# Changing a minibinder against Leptospira dCTP deaminase

The target is the dUMP-forming dCTP deaminase from Leptospira.

Target sequence: MILTGKEIKKRIGSDIVIDPYSEDRLNPNSYNLRLYNELLQYTHLPLDMKKPNDAEKLVILESGLELKPGVLYLGRTVEYTETHNLVPMLEGRSSIGRLGMYVHVTAGFGDVGFKGFWTLEISVIQPLIIYPNVEICQIFYHTVEGEITEYKSGKYQGNKGIQTSMLYKDFENGKY

Starting minibinder: GEEDEALRARLVALAKKHGLGDDEIARILASADTPARLRFFIQLLEKNPDSARARAIVLRIVENHEERQQEEEEERQ

All structures and binding outcomes here come from computation, not from measurement.

## Helices 3 and 4 of the binder

What does Arg68→Leu, in the binder's fourth helix, do to the starting design? It ranks worse. Neither version settles into a reliable position on the target, so contacts cannot explain why. The starting design remains the current lead.

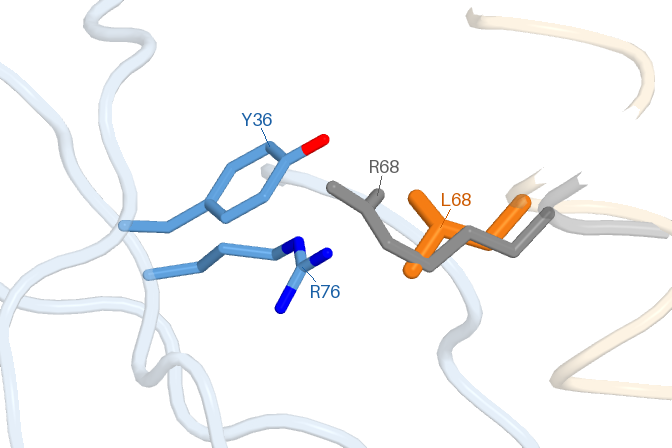
Arg68→Leu near the target's Tyr36 and Arg76, with the old side chain gray, the new one orange and target residues blue. These views use one predicted model apiece and draw its polar contacts as dashes; the description keeps to bonds found in a majority of the models.

How about Ala36→Glu + Leu44→Val, both in helix 3? The pair is predicted to improve binding and becomes the current lead. A defined pose emerges, with Val44 against the target's Gly13 and Glu36 lacking a lasting partner. A compact side chain may fit well against the exposed backbone of a glycine, but neither change can be credited alone.

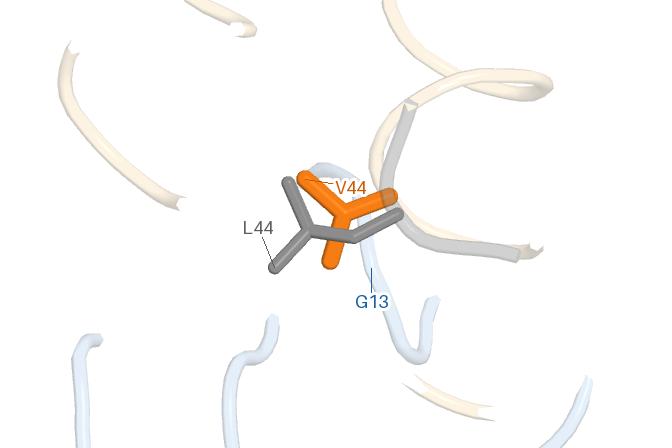
Leu44→Val beside the target's Gly13.

What follows from Phe40→Ile in the same helix? The design ranks better, and the change is kept. Phenylalanine lies against the target's Ile12, Val17 and Asp19, whereas isoleucine meets Asp19 and Tyr21. The smaller, branched hydrocarbon probably fits this surface more comfortably than the ring.

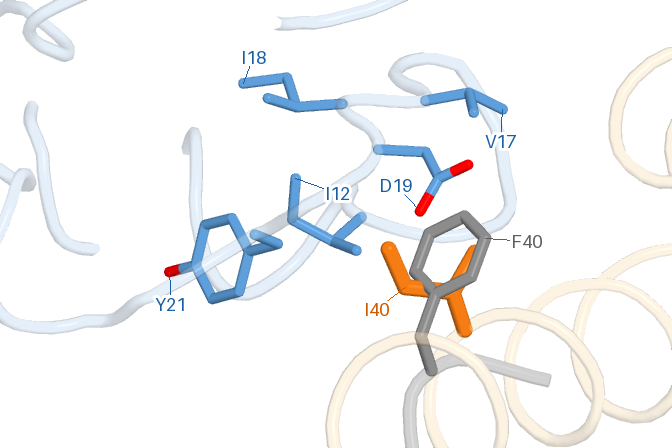
Phe40→Ile among the target's Ile12, Val17, Asp19 and Tyr21.

Can the binder take Lys47→Arg + Arg53→Tyr + Arg60→Met? Predicted binding is far weaker, and the pose becomes uncertain. In the current lead, Lys47 hydrogen-bonds to the backbone of the target's Lys10 and Ile12, Arg53 does so at Ser14, and Arg60 forms a salt bridge with Glu82. With three polar anchors altered together, the blame cannot be divided.

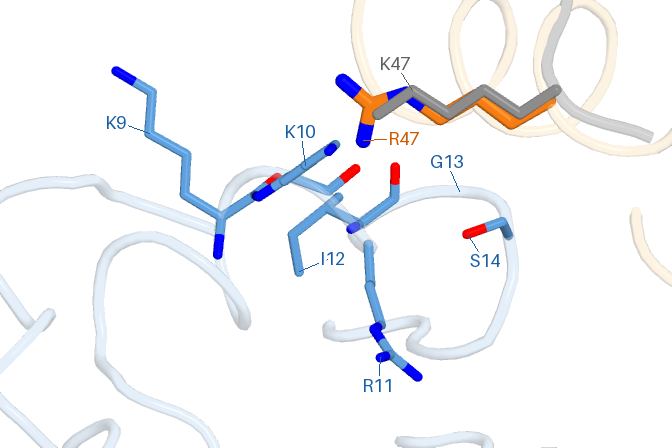
Lys47→Arg, laid onto the earlier pose, near the target's Lys10, Ile12, Gly13 and Ser14.

What about Arg60→Phe alone? This ranks far worse too, with no dependable placement. Arginine pairs with the target's Glu82 and lies along Lys115, despite sharing its charge. A rigid, uncharged ring presumably cannot replace that long, polar side chain.

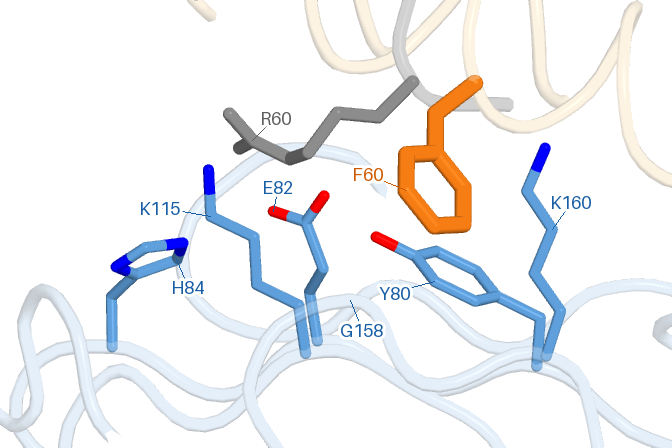
Arg60→Phe near the target's Glu82, His84 and Lys115.

Further along helix 4, what comes of Arg68→Asp + Gln69→Val? The ranking is about the same, so the current lead stays. Arg68 hydrogen-bonds to the target's Tyr36 but sits near the like-charged Arg76, while aspartate forms a salt bridge with Lys160 instead. The exchange seems even, and position 69 has no persistent contact either way.

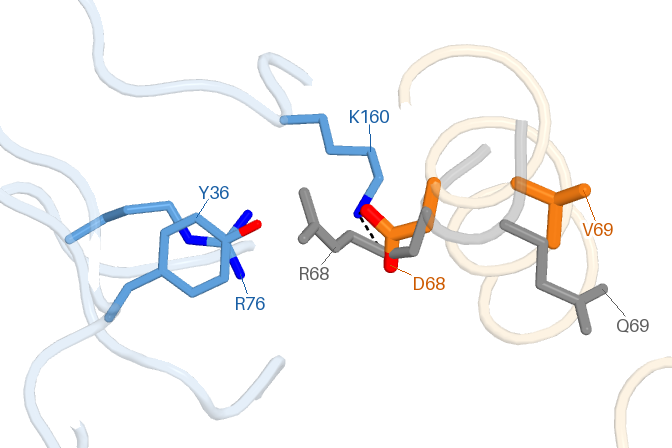
Arg68→Asp + Gln69→Val, with the target's Tyr36, Arg76 and Lys160.

How does Glu36→Val + Gln43→Leu + Arg60→Ser fare? It is predicted to impair binding severely, and the pose is unresolved. Glu36 only grazes the target's Tyr21, and Gln43 merely brushes Ile12 and Gly13. Losing Arg60 is the likeliest cause, given the phenylalanine result, although this step does not isolate it.

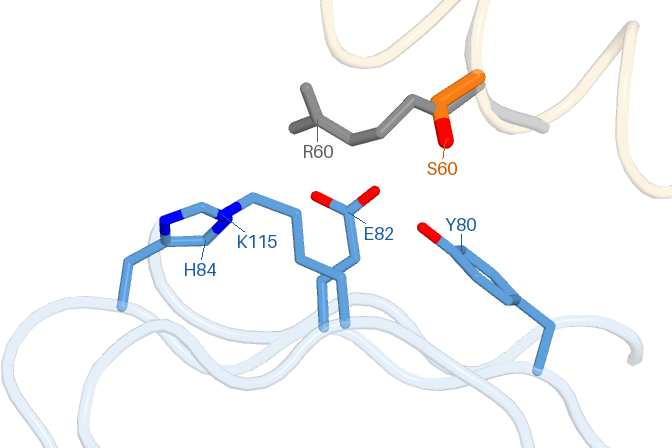
Arg60→Ser, laid onto the earlier pose, near the target's Glu82 and Lys115.

## Around the target's Asp19 and its charged surfaces

What happens with Arg37→His + Val44→Thr? The design ranks worse. Arg37's salt bridge to the target's Asp19 gives way to faint histidine contacts with Pro20 and Tyr21. Thr44 still meets Gly13, but the binder's Lys47 loses its hold on Ile12 and Gly13, and Glu36 gains contacts at Ser22 and the like-charged Glu23. Either change could be responsible.

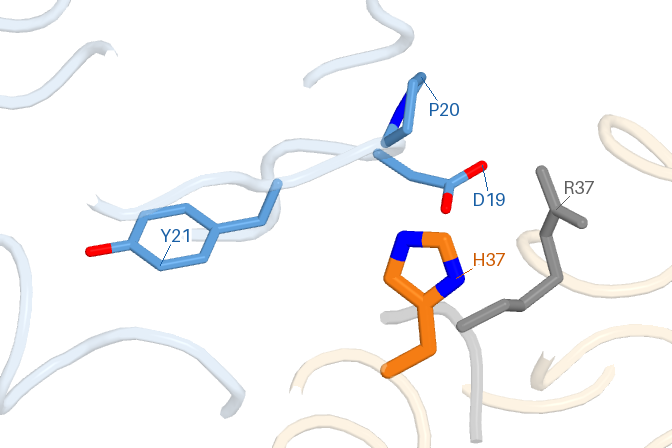
Arg37→His near the target's Asp19, Pro20 and Tyr21.

Does Glu75→Asp, late in helix 4, matter? Predicted binding is essentially unchanged, and the change is not kept. Both acids form a salt bridge with the target's Lys57 and lie near the negative Glu38, so side-chain length seems unimportant here.

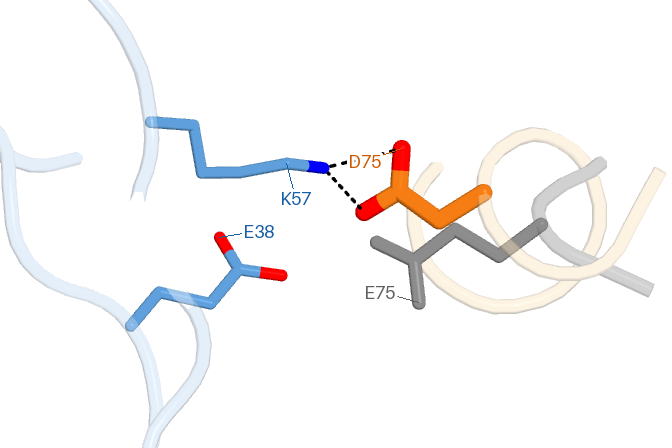
Glu75→Asp with the target's Glu38 and Lys57.

And Arg68→Asp by itself? It ranks level with the current lead, which stays in place. Again the hydrogen bond to the target's Tyr36 and the likely repulsion from Arg76 are traded for a salt bridge with Lys160.

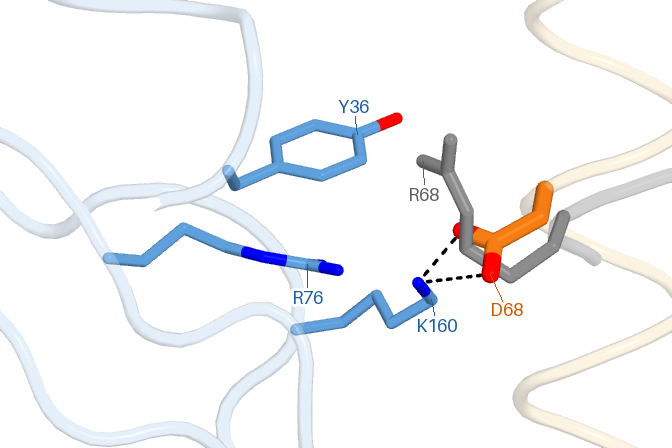
Arg68→Asp with the target's Tyr36, Arg76 and Lys160.

What does Ile61→Met do in the middle of helix 4? Predicted binding is stronger, making this the current lead. Isoleucine touches the target's Val17, while the longer, flexible methionine reaches Asp19, perhaps letting the helices settle differently. The binder's Ile40 gains contact with Ile12, and Glu36 bonds to the backbone of Glu23, close to its charge. Arg60 loses Glu82 and Lys115 in this model, so its salt bridge may not fully explain its importance.

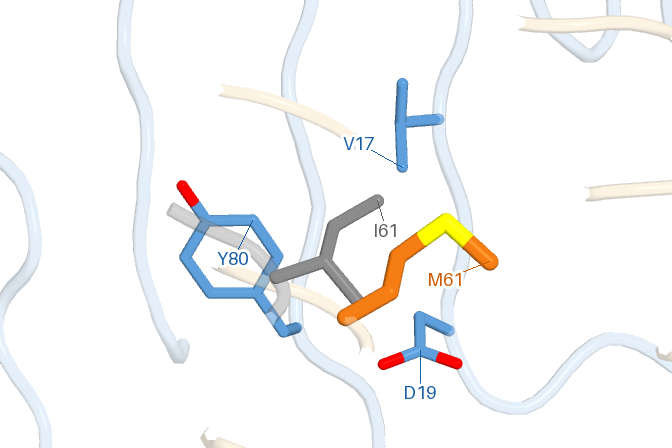
Ile61→Met among the target's Val17, Asp19 and Tyr80.

Where does Phe41→Arg + Asn64→Ala + Arg68→Asp take the design? It ranks better and is carried forward. Phe41 has no regular partner, but Arg41 forms a salt bridge with the target's Asp19. Asp68 gives up arginine's contacts in the preceding design, Asp19 and Pro20, and pairs with Arg76. Ala64 keeps asparagine's contact with Tyr80 and adds Phe117, suggesting that a small side chain allows a closer approach.

The pose also shifts, bringing the binder's Glu36 to the target's Arg25 and its Arg37 to Pro20. The charges look well matched, but no single change earns the credit, and Asp68 alone makes no difference in the earlier setting.

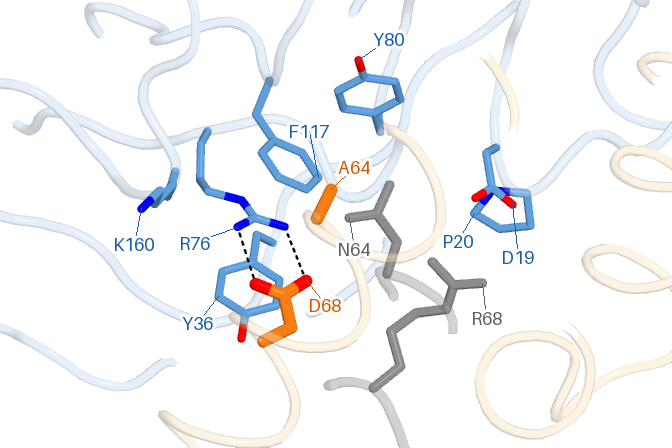
Asn64→Ala + Arg68→Asp, with the target's Asp19, Arg76, Tyr80 and Phe117.

What is the effect of Ile40→Arg? Predicted binding is much weaker, with no clear pose. Isoleucine rests against the target's Asp19 and Tyr21. Although an acid is nearby, this site appears to favor a compact hydrophobic group, since both larger residues, phenylalanine and arginine, do less well.

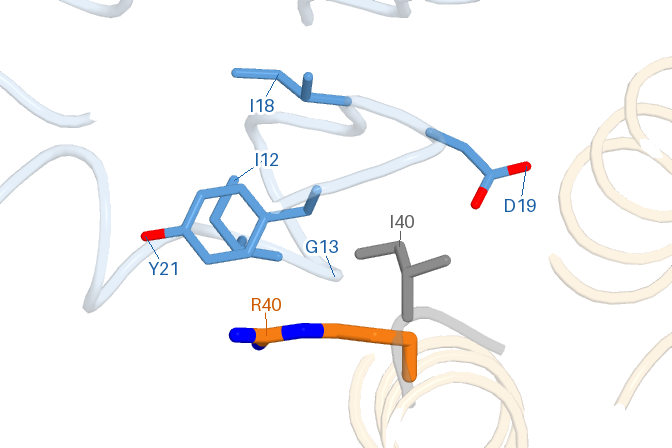
Ile40→Arg near the target's Ile12, Asp19 and Tyr21.

## Helix 1, helix 3 and the loop at position 48

Does Ala9→Val in helix 1 make a difference? The ranking hardly moves, and the current lead stands. Neither side chain makes sustained contact with the target.

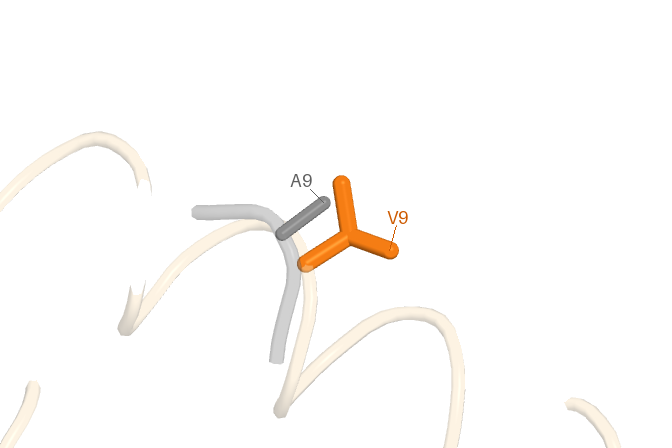
Ala9→Val, with no target residue close enough to be drawn.

What about shortening Glu36→Asp? Predicted binding stays about the same, so glutamate is retained. It touches the target's Ser22 and forms a salt bridge with Arg25, whereas aspartate lies against Tyr21. That bridge is apparently dispensable.

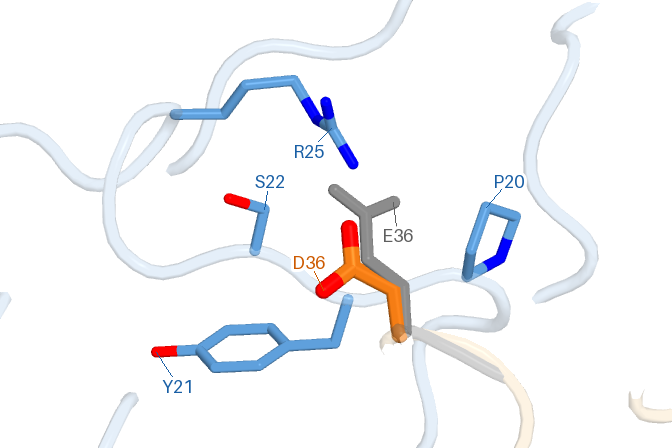
Glu36→Asp near the target's Tyr21, Ser22 and Arg25.

How does the loop after helix 3 respond to Asn48→Gly? The design ranks far worse and can no longer be placed reliably. Asn48 hydrogen-bonds to the backbone of the target's Gly13. Glycine has no side chain to offer and may also loosen the loop.

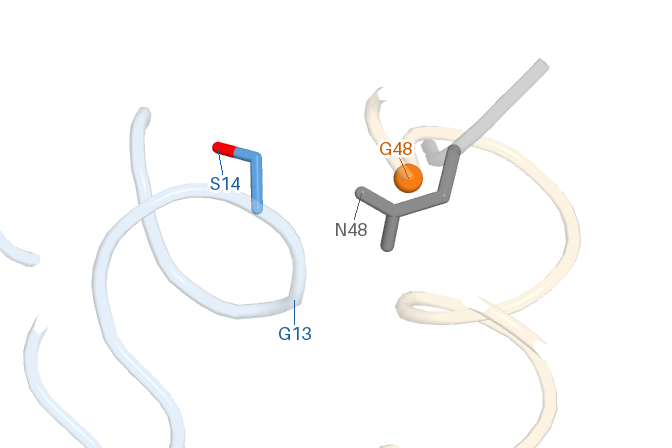
Asn48→Gly, laid onto the earlier pose, beside the target's Gly13 and Ser14.

What comes of Lys47→Leu + Asn48→Leu + Glu67→Asp? The combination is predicted to impair binding greatly, leaving the pose in doubt. Leucine side chains cannot make the hydrogen bonds that Lys47 and Asn48 form with the target's backbone at Lys10, Ile12 and Gly13. Shortening Glu67 might also disturb its salt bridge with Lys160, but these effects cannot be separated.

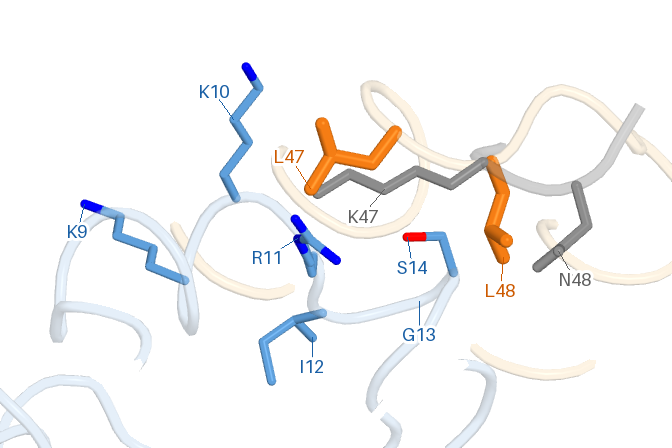
Lys47→Leu + Asn48→Leu near the target's Lys10, Ile12 and Gly13.

Can a residue of nearly the same shape stand in, as in Asn48→Asp? This ranks far worse, again without a trustworthy pose. Asparagine's amide can donate a hydrogen bond to a backbone carbonyl, which aspartate, leucine and glycine cannot do through a side chain. A missing donor for the target's Gly13 would account for all three variants.

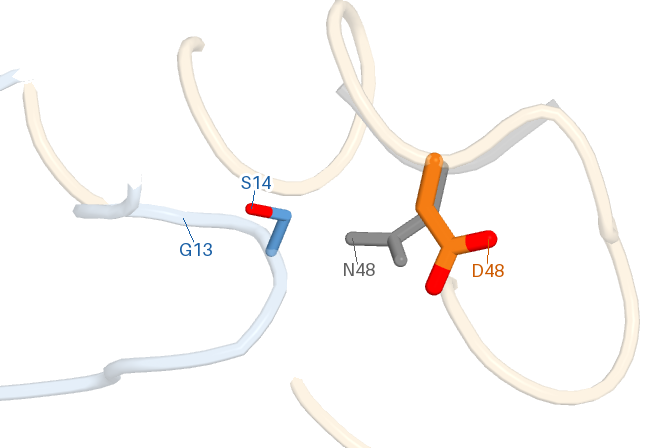
Asn48→Asp, laid onto the earlier pose, beside the target's Gly13 and Ser14.

## The interface as a whole

The best design carries Ala36→Glu + Phe40→Ile + Phe41→Arg + Leu44→Val + Ile61→Met + Asn64→Ala + Arg68→Asp. It ranks far better than the start, and its interface is predicted with confidence.

Final sequence: GEEDEALRARLVALAKKHGLGDDEIARILASADTPERLRIRIQVLEKNPDSARARAIVLRMVEAHEEDQQEEEEERQ

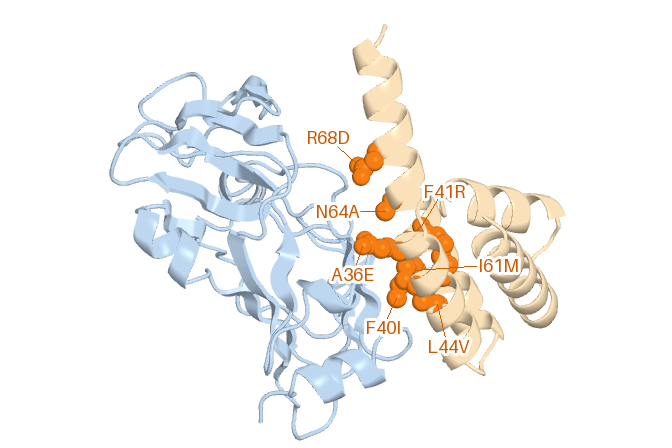
The final complex, with the target pale blue, the binder pale orange and side chains that differ from the start as orange spheres.

The predictions favor hydrogen-bond donors facing the target's backbone from Lys10 to Ser14, supplied by the binder's Lys47, Asn48 and Arg53. The evidence is clearest for Asn48, as the other two change only in combinations.

In the center, they favor modest nonpolar side chains on the binder: Ile40 against the target's Asp19 and Tyr21, Val44 against Gly13, flexible Met61 across Val17, Asp19 and Tyr80, and small Ala64 against Tyr80 and Phe117. Of these, only Ile40 and Met61 are supported by single changes.

Around this patch, they favor complementary charges. The binder's Arg41 meets the target's Asp19, Arg60 again meets Glu82 in the final model, and acids at 67, 68 and 75 meet Lys160, Arg76 and Lys57. Either acid serves at binder positions 36 and 75. The changes to avoid, by these predictions, are replacing Asn48 or Arg60 and putting a bulky or charged side chain at position 40.